# Mutating a minibinder against NADH-quinone oxidoreductase subunit E 2

The target was NADH-quinone oxidoreductase subunit E 2 from Rhizobium meliloti.

Target sequence: MTMREEIEAAAARYPDRRSAIMPALMIAQKEHGHLPGPVLEEVAQILGVERVWVYELATFYTLFHTEPIGRFHLQLCDNVSCMLCGSEALLTHLETTLGIRKGETTPDGAFTLSTVECLGACEMAPVMQVGDDYHGNLDAARLDALLESFRAAERVTSVERAAAAPGE

Starting binder: GGSMEDIFKKMRELSRKKKENLEREYEEIKEFLKSGKLSKRQYREAMRRLKRKVREHLYMLEFYFPGDEDMEEIIEDLKELLKKI

Folding the sequences together gives this model.
Amino acid sequence: MTMREEIEAAAARYPDRRSAIMPALMIAQKEHGHLPGPVLEEVAQILGVERVWVYELATFYTLFHTEPIGRFHLQLCDNVSCMLCGSEALLTHLETTLGIRKGETTPDGAFTLSTVECLGACEMAPVMQVGDDYHGNLDAARLDALLESFRAAERVTSVERAAAAPGE
Amino acid sequence: GGSMEDIFKKMRELSRKKKENLEREYEEIKEFLKSGKLSKRQYREAMRRLKRKVREHLYMLEFYFPGDEDMEEIIEDLKELLKKI
Repeated sequence: MTMREEIEAAAARYPDRRSAIMPALMIAQKEHGHLPGPVLEEVAQILGVERVWVYELATFYTLFHTEPIGRFHLQLCDNVSCMLCGSEALLTHLETTLGIRKGETTPDGAFTLSTVECLGACEMAPVMQVGDDYHGNLDAARLDALLESFRAAERVTSVERAAAAPGE
Repeated sequence: GGSMEDIFKKMRELSRKKKENLEREYEEIKEFLKSGKLSKRQYREAMRRLKRKVREHLYMLEFYFPGDEDMEEIIEDLKELLKKI
């Protein structure tokens, strides 16, 4: 089924097409990997709903990515336990160091910065998830070291990929 | 591949999990006050922040899912939580 056909099938399950926005965004993100403006506009057009409603849902739920996700998706916990341990200052530090705001990706495509409500790791606060890994007891120095380690790993992976393509 | 049923199941799970996280945060704030990890001022601010998050989730569910049976259950739980805050 095409994306349009899937969205229409989802919409048919609801008396009000506003209720289909959330599943439509899930369908669209599965197809495109993220939800850039043109895709959000297409969802609104298919459903016949207000564009602002689609944008509201796409920006409210952390599941949805309106920007391409960088190689390292930094998800800083903003729950009460992390807030008590200084997560707000760490968010500011990351924004300053990376030169981006929450929800954005660095120009080189390496880092996407976001916040999440609960990681279930309150004893490690302040904590950040990157992929499947949790990084706890964070401060600014540990964050800087962590970012450098990701860049170093990226360089190693590039060298390994080049070496693994010998059939030239 | 991912069937339409998987998408609707994931949608409902996401909404329920978000509610559960808010309920958990409520209990954590109460426990932190009881254990002395929060001052009274910090407690009030944490509860004010939580109340805003509960109201936002409630708005999203009520506006986008009118009459949805599964979402109505979550909406009622959020209203009960809001009364406690």

Every structure and outcome described here is a model's prediction, with no experiment behind it.

## 1. F32W/H57L/F63Q

The F32W/H57L/F63Q variant was predicted to lose a great deal of affinity. Binder F63 had packed against target R18 and W53, whereas glutamine only grazed R18. Binder W32 kept the same partners, and L57 settled against target F60. Lost aromatic packing was a plausible cause, though no mutation was isolated. The starting binder remained the working design.

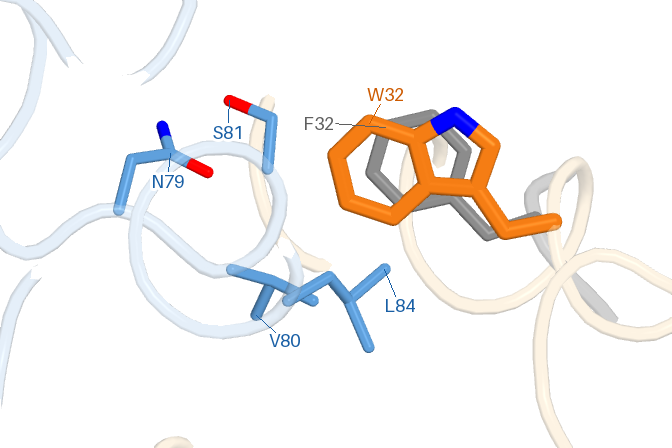
F32W, with the old side chain in gray, the new one in orange, and target N79, V80, S81 and L84 in blue. Each close-up shows one of several predicted models, with close polar atoms joined by dashes; the description keeps to bonds found in a majority of the models.

## 2. F8E

For F8E, the computed verdict was roughly neutral for binding. Binder F8 had rested against target A10, R13, Y14 and P23. Glutamate gave up A10 and P23 but formed a salt bridge with R13 and a hydrogen bond with Y14, so polar contacts apparently offset the lost packing. The mutation was not kept.

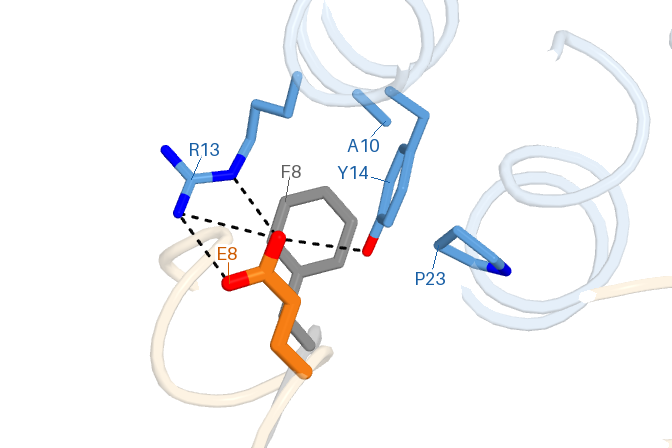
F8E beside target A10, R13, Y14 and P23.

## 3. M4I

M4I left predicted affinity about flat and was set aside. Isoleucine retained the methionine's contacts with target E6 and A10 but no longer reached I27, suggesting that this contact mattered little.

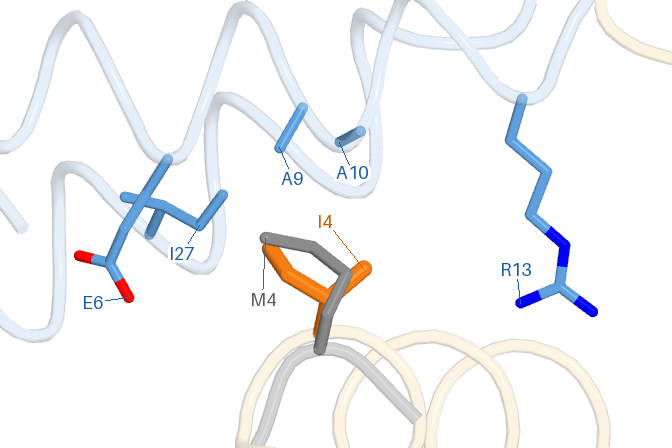
M4I among target E6, A9, A10, R13 and I27.

## 4. S15A/E25D/E45R

The S15A/E25D/E45R variant was predicted to keep about the same affinity. Alanine removed a faint contact with target Y61, aspartate stayed against target V80, and arginine gave the previously idle position 45 a salt bridge to target E88. Exposed salt bridges often add little, which may have applied here. The working design stood.

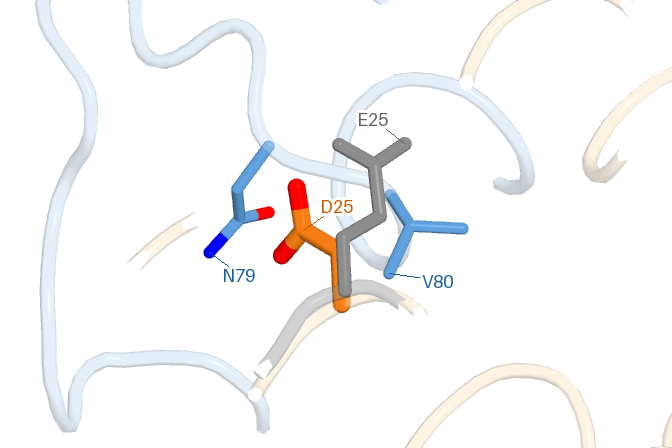
E25D near target N79 and V80.

## 5. M11W/K18R/E25H

The prediction for M11W/K18R/E25H was destabilizing for binding, and the variant was dropped. Tryptophan kept target M22 but traded P23 and M26 for Y61. Binder K18 had packed against target F60 and Y61 and paired with E117, while arginine made only glancing contacts. Either change could have outweighed the histidine's new hydrogen bond to the backbone of target V80.

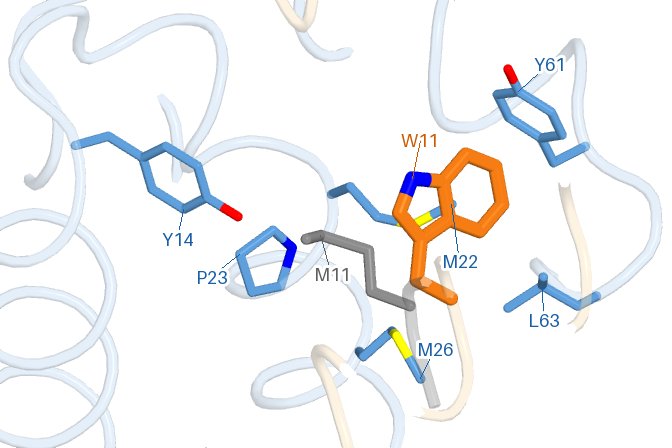
M11W with target M22, P23, M26 and Y61.

## 6. F65W

With F65W, predicted affinity went up. This residue, in the loop after the binder's second helix, still lay against target S19 and M22 and now also hydrogen-bonded to the S19 backbone. Tryptophan carries a ring NH that phenylalanine lacks, so it probably helped by adding a bond while preserving aromatic packing. This variant became the working design.

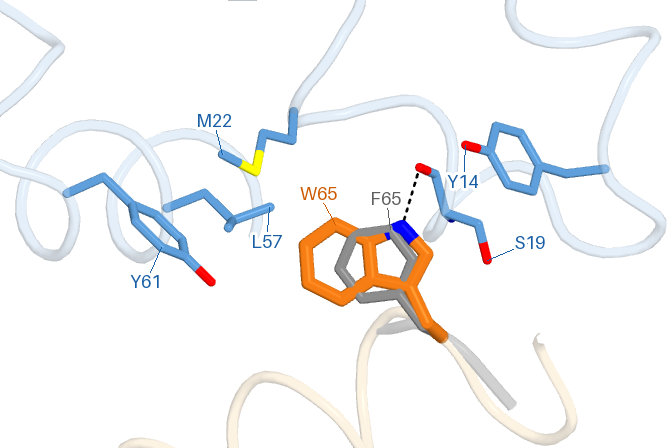
F65W among target Y14, S19, M22, L57 and Y61.

## 7. S15A/H57F/F63E

The S15A/H57F/F63E variant lost predicted affinity by a wide margin and was discarded. Alanine again left target Y61, while binder F57 reached it alongside target F60. Glutamate at 63 exchanged packing against target R18 and W53 for a salt bridge to R18. Charge pairing may have been a poor substitute for the ring, but as in variant 1, binder position 57 had changed too.

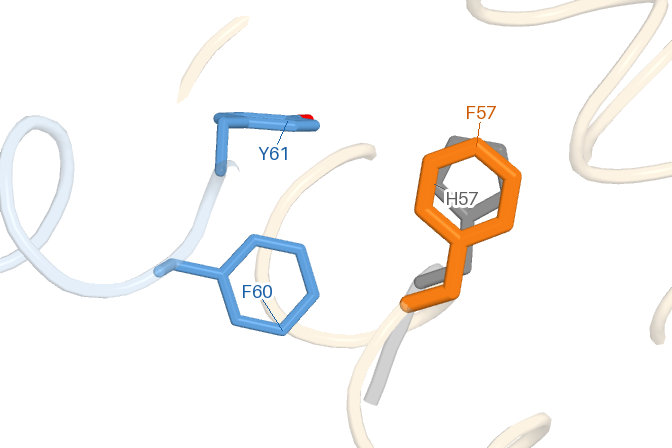
H57F beside target F60 and Y61.

## 8. M11I/S15N/K53R

For M11I/S15N/K53R, the modelled verdict was stabilizing for binding. Isoleucine added target M26 to the contacts with M22 and P23. Where serine had only brushed target Y61, the longer asparagine packed and hydrogen-bonded there. Arginine turned lysine's marginal contact with target E117 into a salt bridge. Any of these could have contributed, and all three mutations entered the working design.

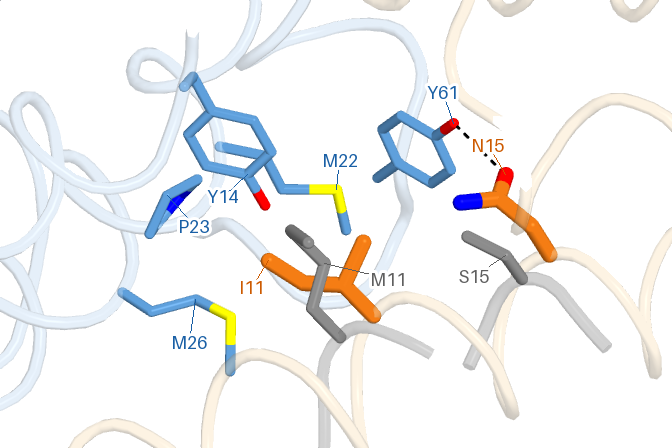
M11I/S15N with target Y14, M22, P23, M26 and Y61.

## 9. K17R/E28R/R49I

K17R/E28R/R49I moved predicted affinity up, and all three mutations were carried forward. Isoleucine at 49 replaced a salt bridge to target D78 with nonpolar packing against V80. Arginine at 28 lay along target S81 and C122, giving up glutamate's hydrogen bond to S81, and arginine at 17 had no lasting contact. Nearby, binder N21 and E25 gained hydrogen bonds to target N79 and the V80 backbone, respectively. A better fit around target V80 may have explained the joint gain.

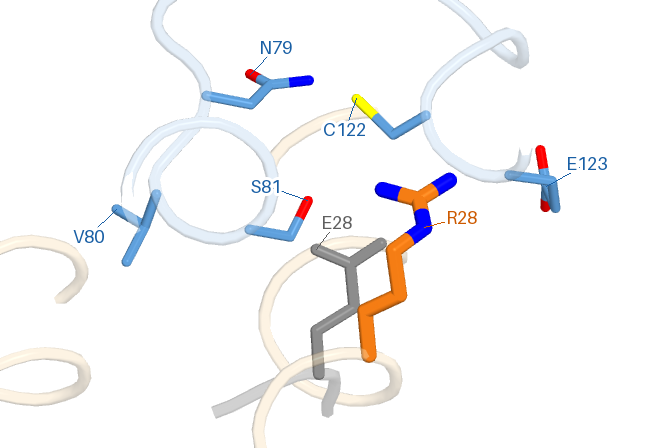
E28R near target N79, V80, S81, C122 and E123.

## 10. F8E/K10E/L14I

The F8E/K10E/L14I variant roughly kept its predicted affinity and was not adopted. Glutamate at 8 again traded aromatic packing for polar bonds to target R13 and Y14. Binder position 10 touched target M26 with either charge, and isoleucine at 14 sat more closely against target M22, Y61 and L63. The effects may have been small or may have cancelled.

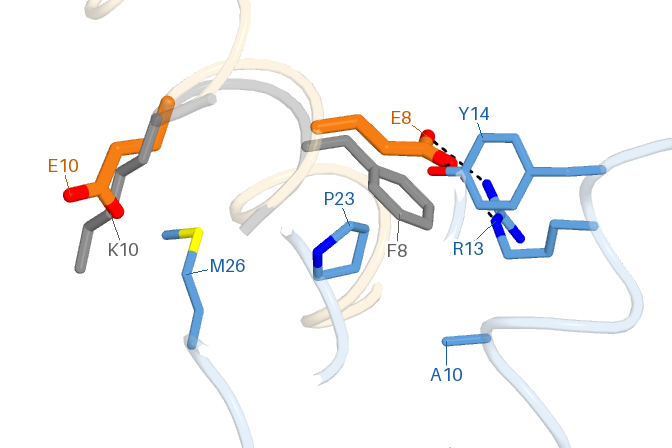
F8E/K10E with target A10, R13, Y14, P23 and M26.

## 11. R28N

R28N was computed to be about neutral for binding. The shorter asparagine scarcely reached target S81 and C122, suggesting that arginine's packing there was dispensable. The working design retained R28.

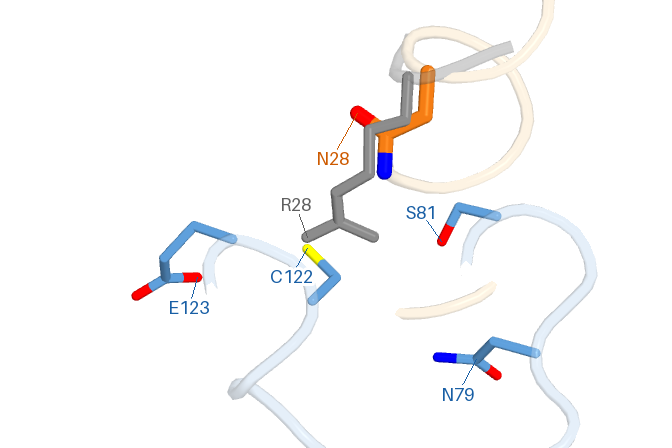
R28N near target N79, S81, C122 and E123.

## 12. L50K

With L50K, predicted affinity went down, so leucine stayed. Neither side chain made much contact: leucine skimmed target V80, and lysine skimmed N79 and C118. These direct contacts did not explain the loss. Elsewhere, binder K18 lost its salt bridge to target E117 and binder N21 its hydrogen bond to target N79, so the new charge may have unsettled its surroundings.

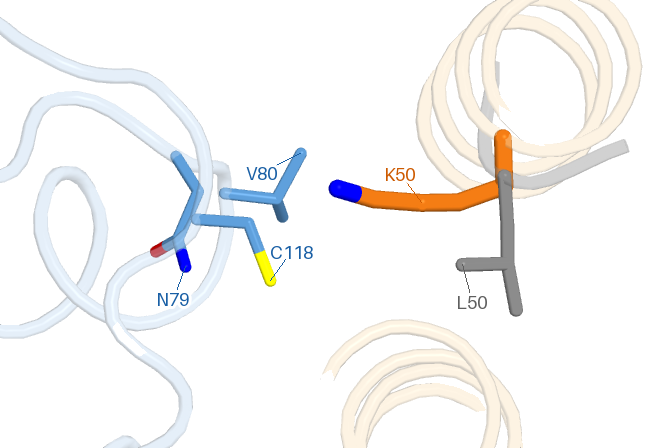
L50K beside target N79, V80 and C118.

## 13. G1S/L14I/E25D

The G1S/L14I/E25D variant was expected to bind about as well as the working design, which stood. Position 1 stayed clear of the target, and isoleucine again drew closer to target M22, Y61 and L63. Aspartate preserved glutamate's hydrogen bonds to target V80 and S81, suggesting that either acidic side chain could serve.

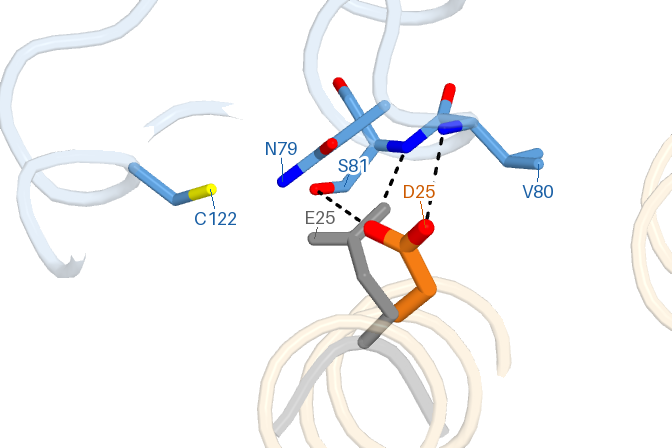
E25D with target N79, V80, S81 and C122.

## 14. R24T/R53L/F63W

For R24T/R53L/F63W, the predicted verdict was weaker binding, and none was kept. Threonine gained a contact with target G120, and tryptophan retained phenylalanine's contacts with target R18 and W53. Binder R53 had by now been hydrogen-bonding to the backbone of target D78 and packing against V80, whereas leucine merely grazed V80. That loss was a likely contributor, though it was not isolated.

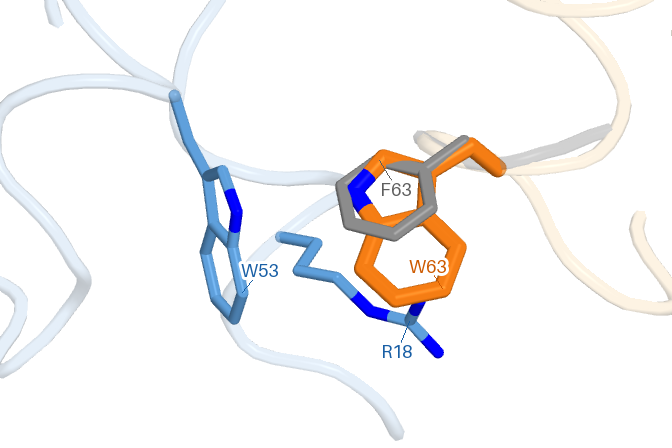
F63W beside target R18 and W53.

## 15. F63D/Y64V/W65I

F63D/Y64V/W65I sent predicted affinity down and was rejected. Aspartate kept a backbone hydrogen bond with target R18 but lost the ring's packing. Binder Y64 had contacted target I21, W53, E56 and L57, with hydrogen bonds to S19, W53 and E56; valine only packed against W53. Isoleucine at 65 left target Y61 and reached R18, I21 and L57, apparently too little to replace the aromatic cluster.

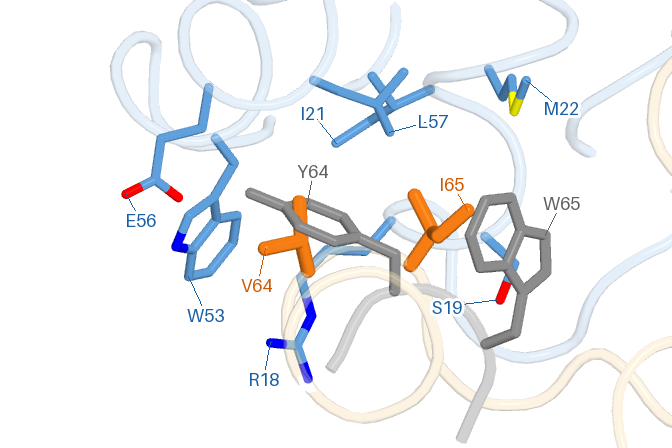
Y64V/W65I among target R18, S19, I21, M22, W53, E56 and L57.

## 16. F8E/E25L/Y64V

The F8E/E25L/Y64V variant suffered a large loss of predicted affinity and was dropped. Valine kept the backbone bonds to target S19 this time but lost I21, W53 and E56. Leucine could not make glutamate's hydrogen bonds to target V80 and S81. F8E made the same exchange that had been neutral earlier, so the other mutations were the likelier causes.

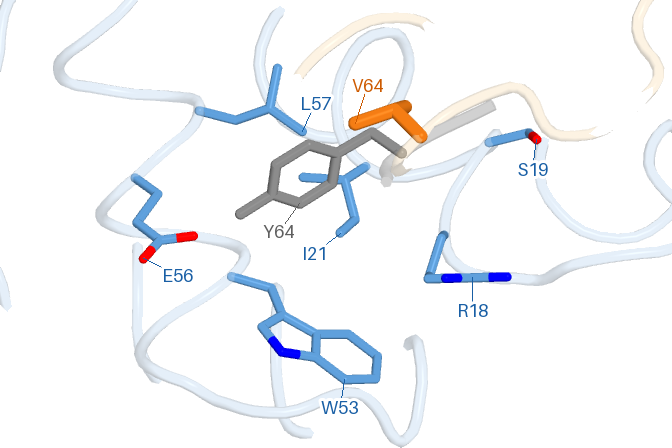
Y64V with target R18, S19, I21, W53, E56 and L57.

## 17. K18L/I29M/Y59K

K18L/I29M/Y59K was modelled as destabilizing for binding and was not retained. Leucine at 18 kept target Y61 but lost F60 and the E117 salt bridge. Lysine at 59 lost tyrosine's packing and hydrogen bond with target E56, despite its complementary charge. These losses presumably outweighed any benefit from methionine reaching beyond target V80 to S81 and L84.

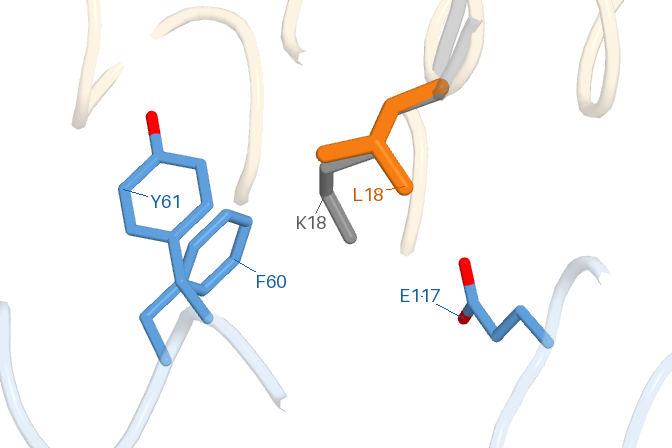
K18L beside target F60, Y61 and E117.

## 18. R53Y

Predicted affinity fell with R53Y, and arginine stayed. Tyrosine preserved the hydrogen bond to the backbone of target D78 but lost the packing against V80. Together with variant 14, this suggested that arginine's flexible reach or its charge suited this spot near acidic target residues.

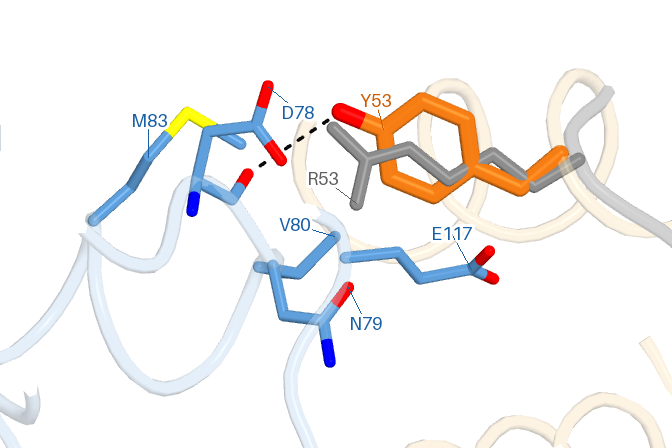
R53Y among target D78, N79, V80, M83 and E117.

## 19. L14M

The L14M variant was predicted to hold about the same affinity and was not adopted. Methionine nestled against target M22 and L63, which leucine had only brushed. As with isoleucine, closer packing here seemed to bring little.

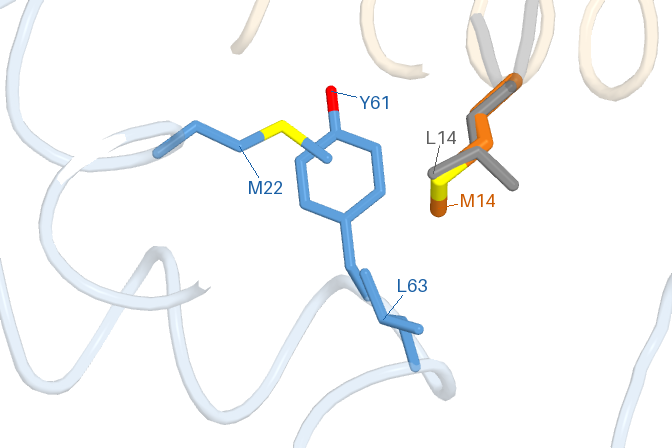
L14M with target M22, Y61 and L63.

## The final design and what the target wants

The best design was variant 9, which carried M11I/S15N/K17R/E28R/R49I/K53R/F65W. It was predicted to bind far better than the starting binder, with a confidently modelled interface.

Final sequence: GGSMEDIFKKIRELNRRKKENLEREYERIKEFLKSGKLSKRQYREAMRILKRRVREHLYMLEFYWPGDEDMEEIIEDLKELLKKI

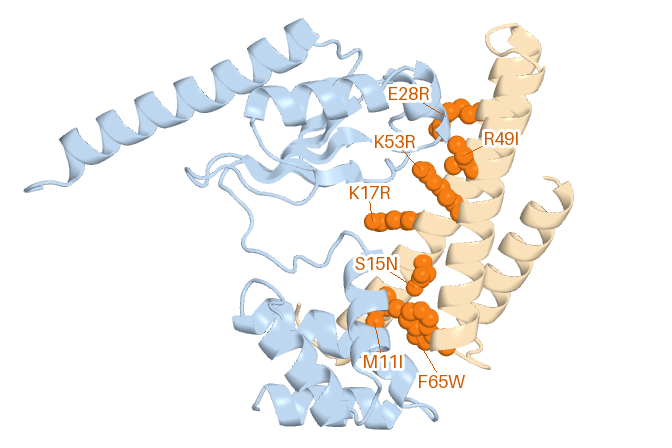
The final complex, with the target in pale blue, the binder in pale orange, and side chains that differ from the start as orange spheres.

The predictions favored aromatic residues around the end of the binder's second helix: F63 against target R18 and W53, Y64 packing and hydrogen-bonding around target W53 and E56, and W65 over target S19 and M22. F65W was the only gain traced to a single mutation.

Along the first helix, they favored nonpolar I11 against target M22, P23 and M26, polar N15 at target Y61, and K18 spanning target F60, Y61 and E117. Around target V80, the preferred binder combined an acidic hydrogen-bond acceptor at 25, nonpolar I49 and the long, charged R53. Most of these preferences were inferred from grouped mutations. Binder positions 4, 8, 14 and 28 tolerated the single substitutions tried.

The clearest things to avoid were lysine at binder position 50 and tyrosine at 53, each of which lowered predicted affinity alone. Variants with a polar, nonaromatic residue at 63, valine at 64, or a replacement for binder K18, H57 or Y59 also fared worse, always alongside other mutations. Added contacts did not guarantee a gain, and the predictions favored designs that added them while keeping the aromatic cluster and the polar anchors intact.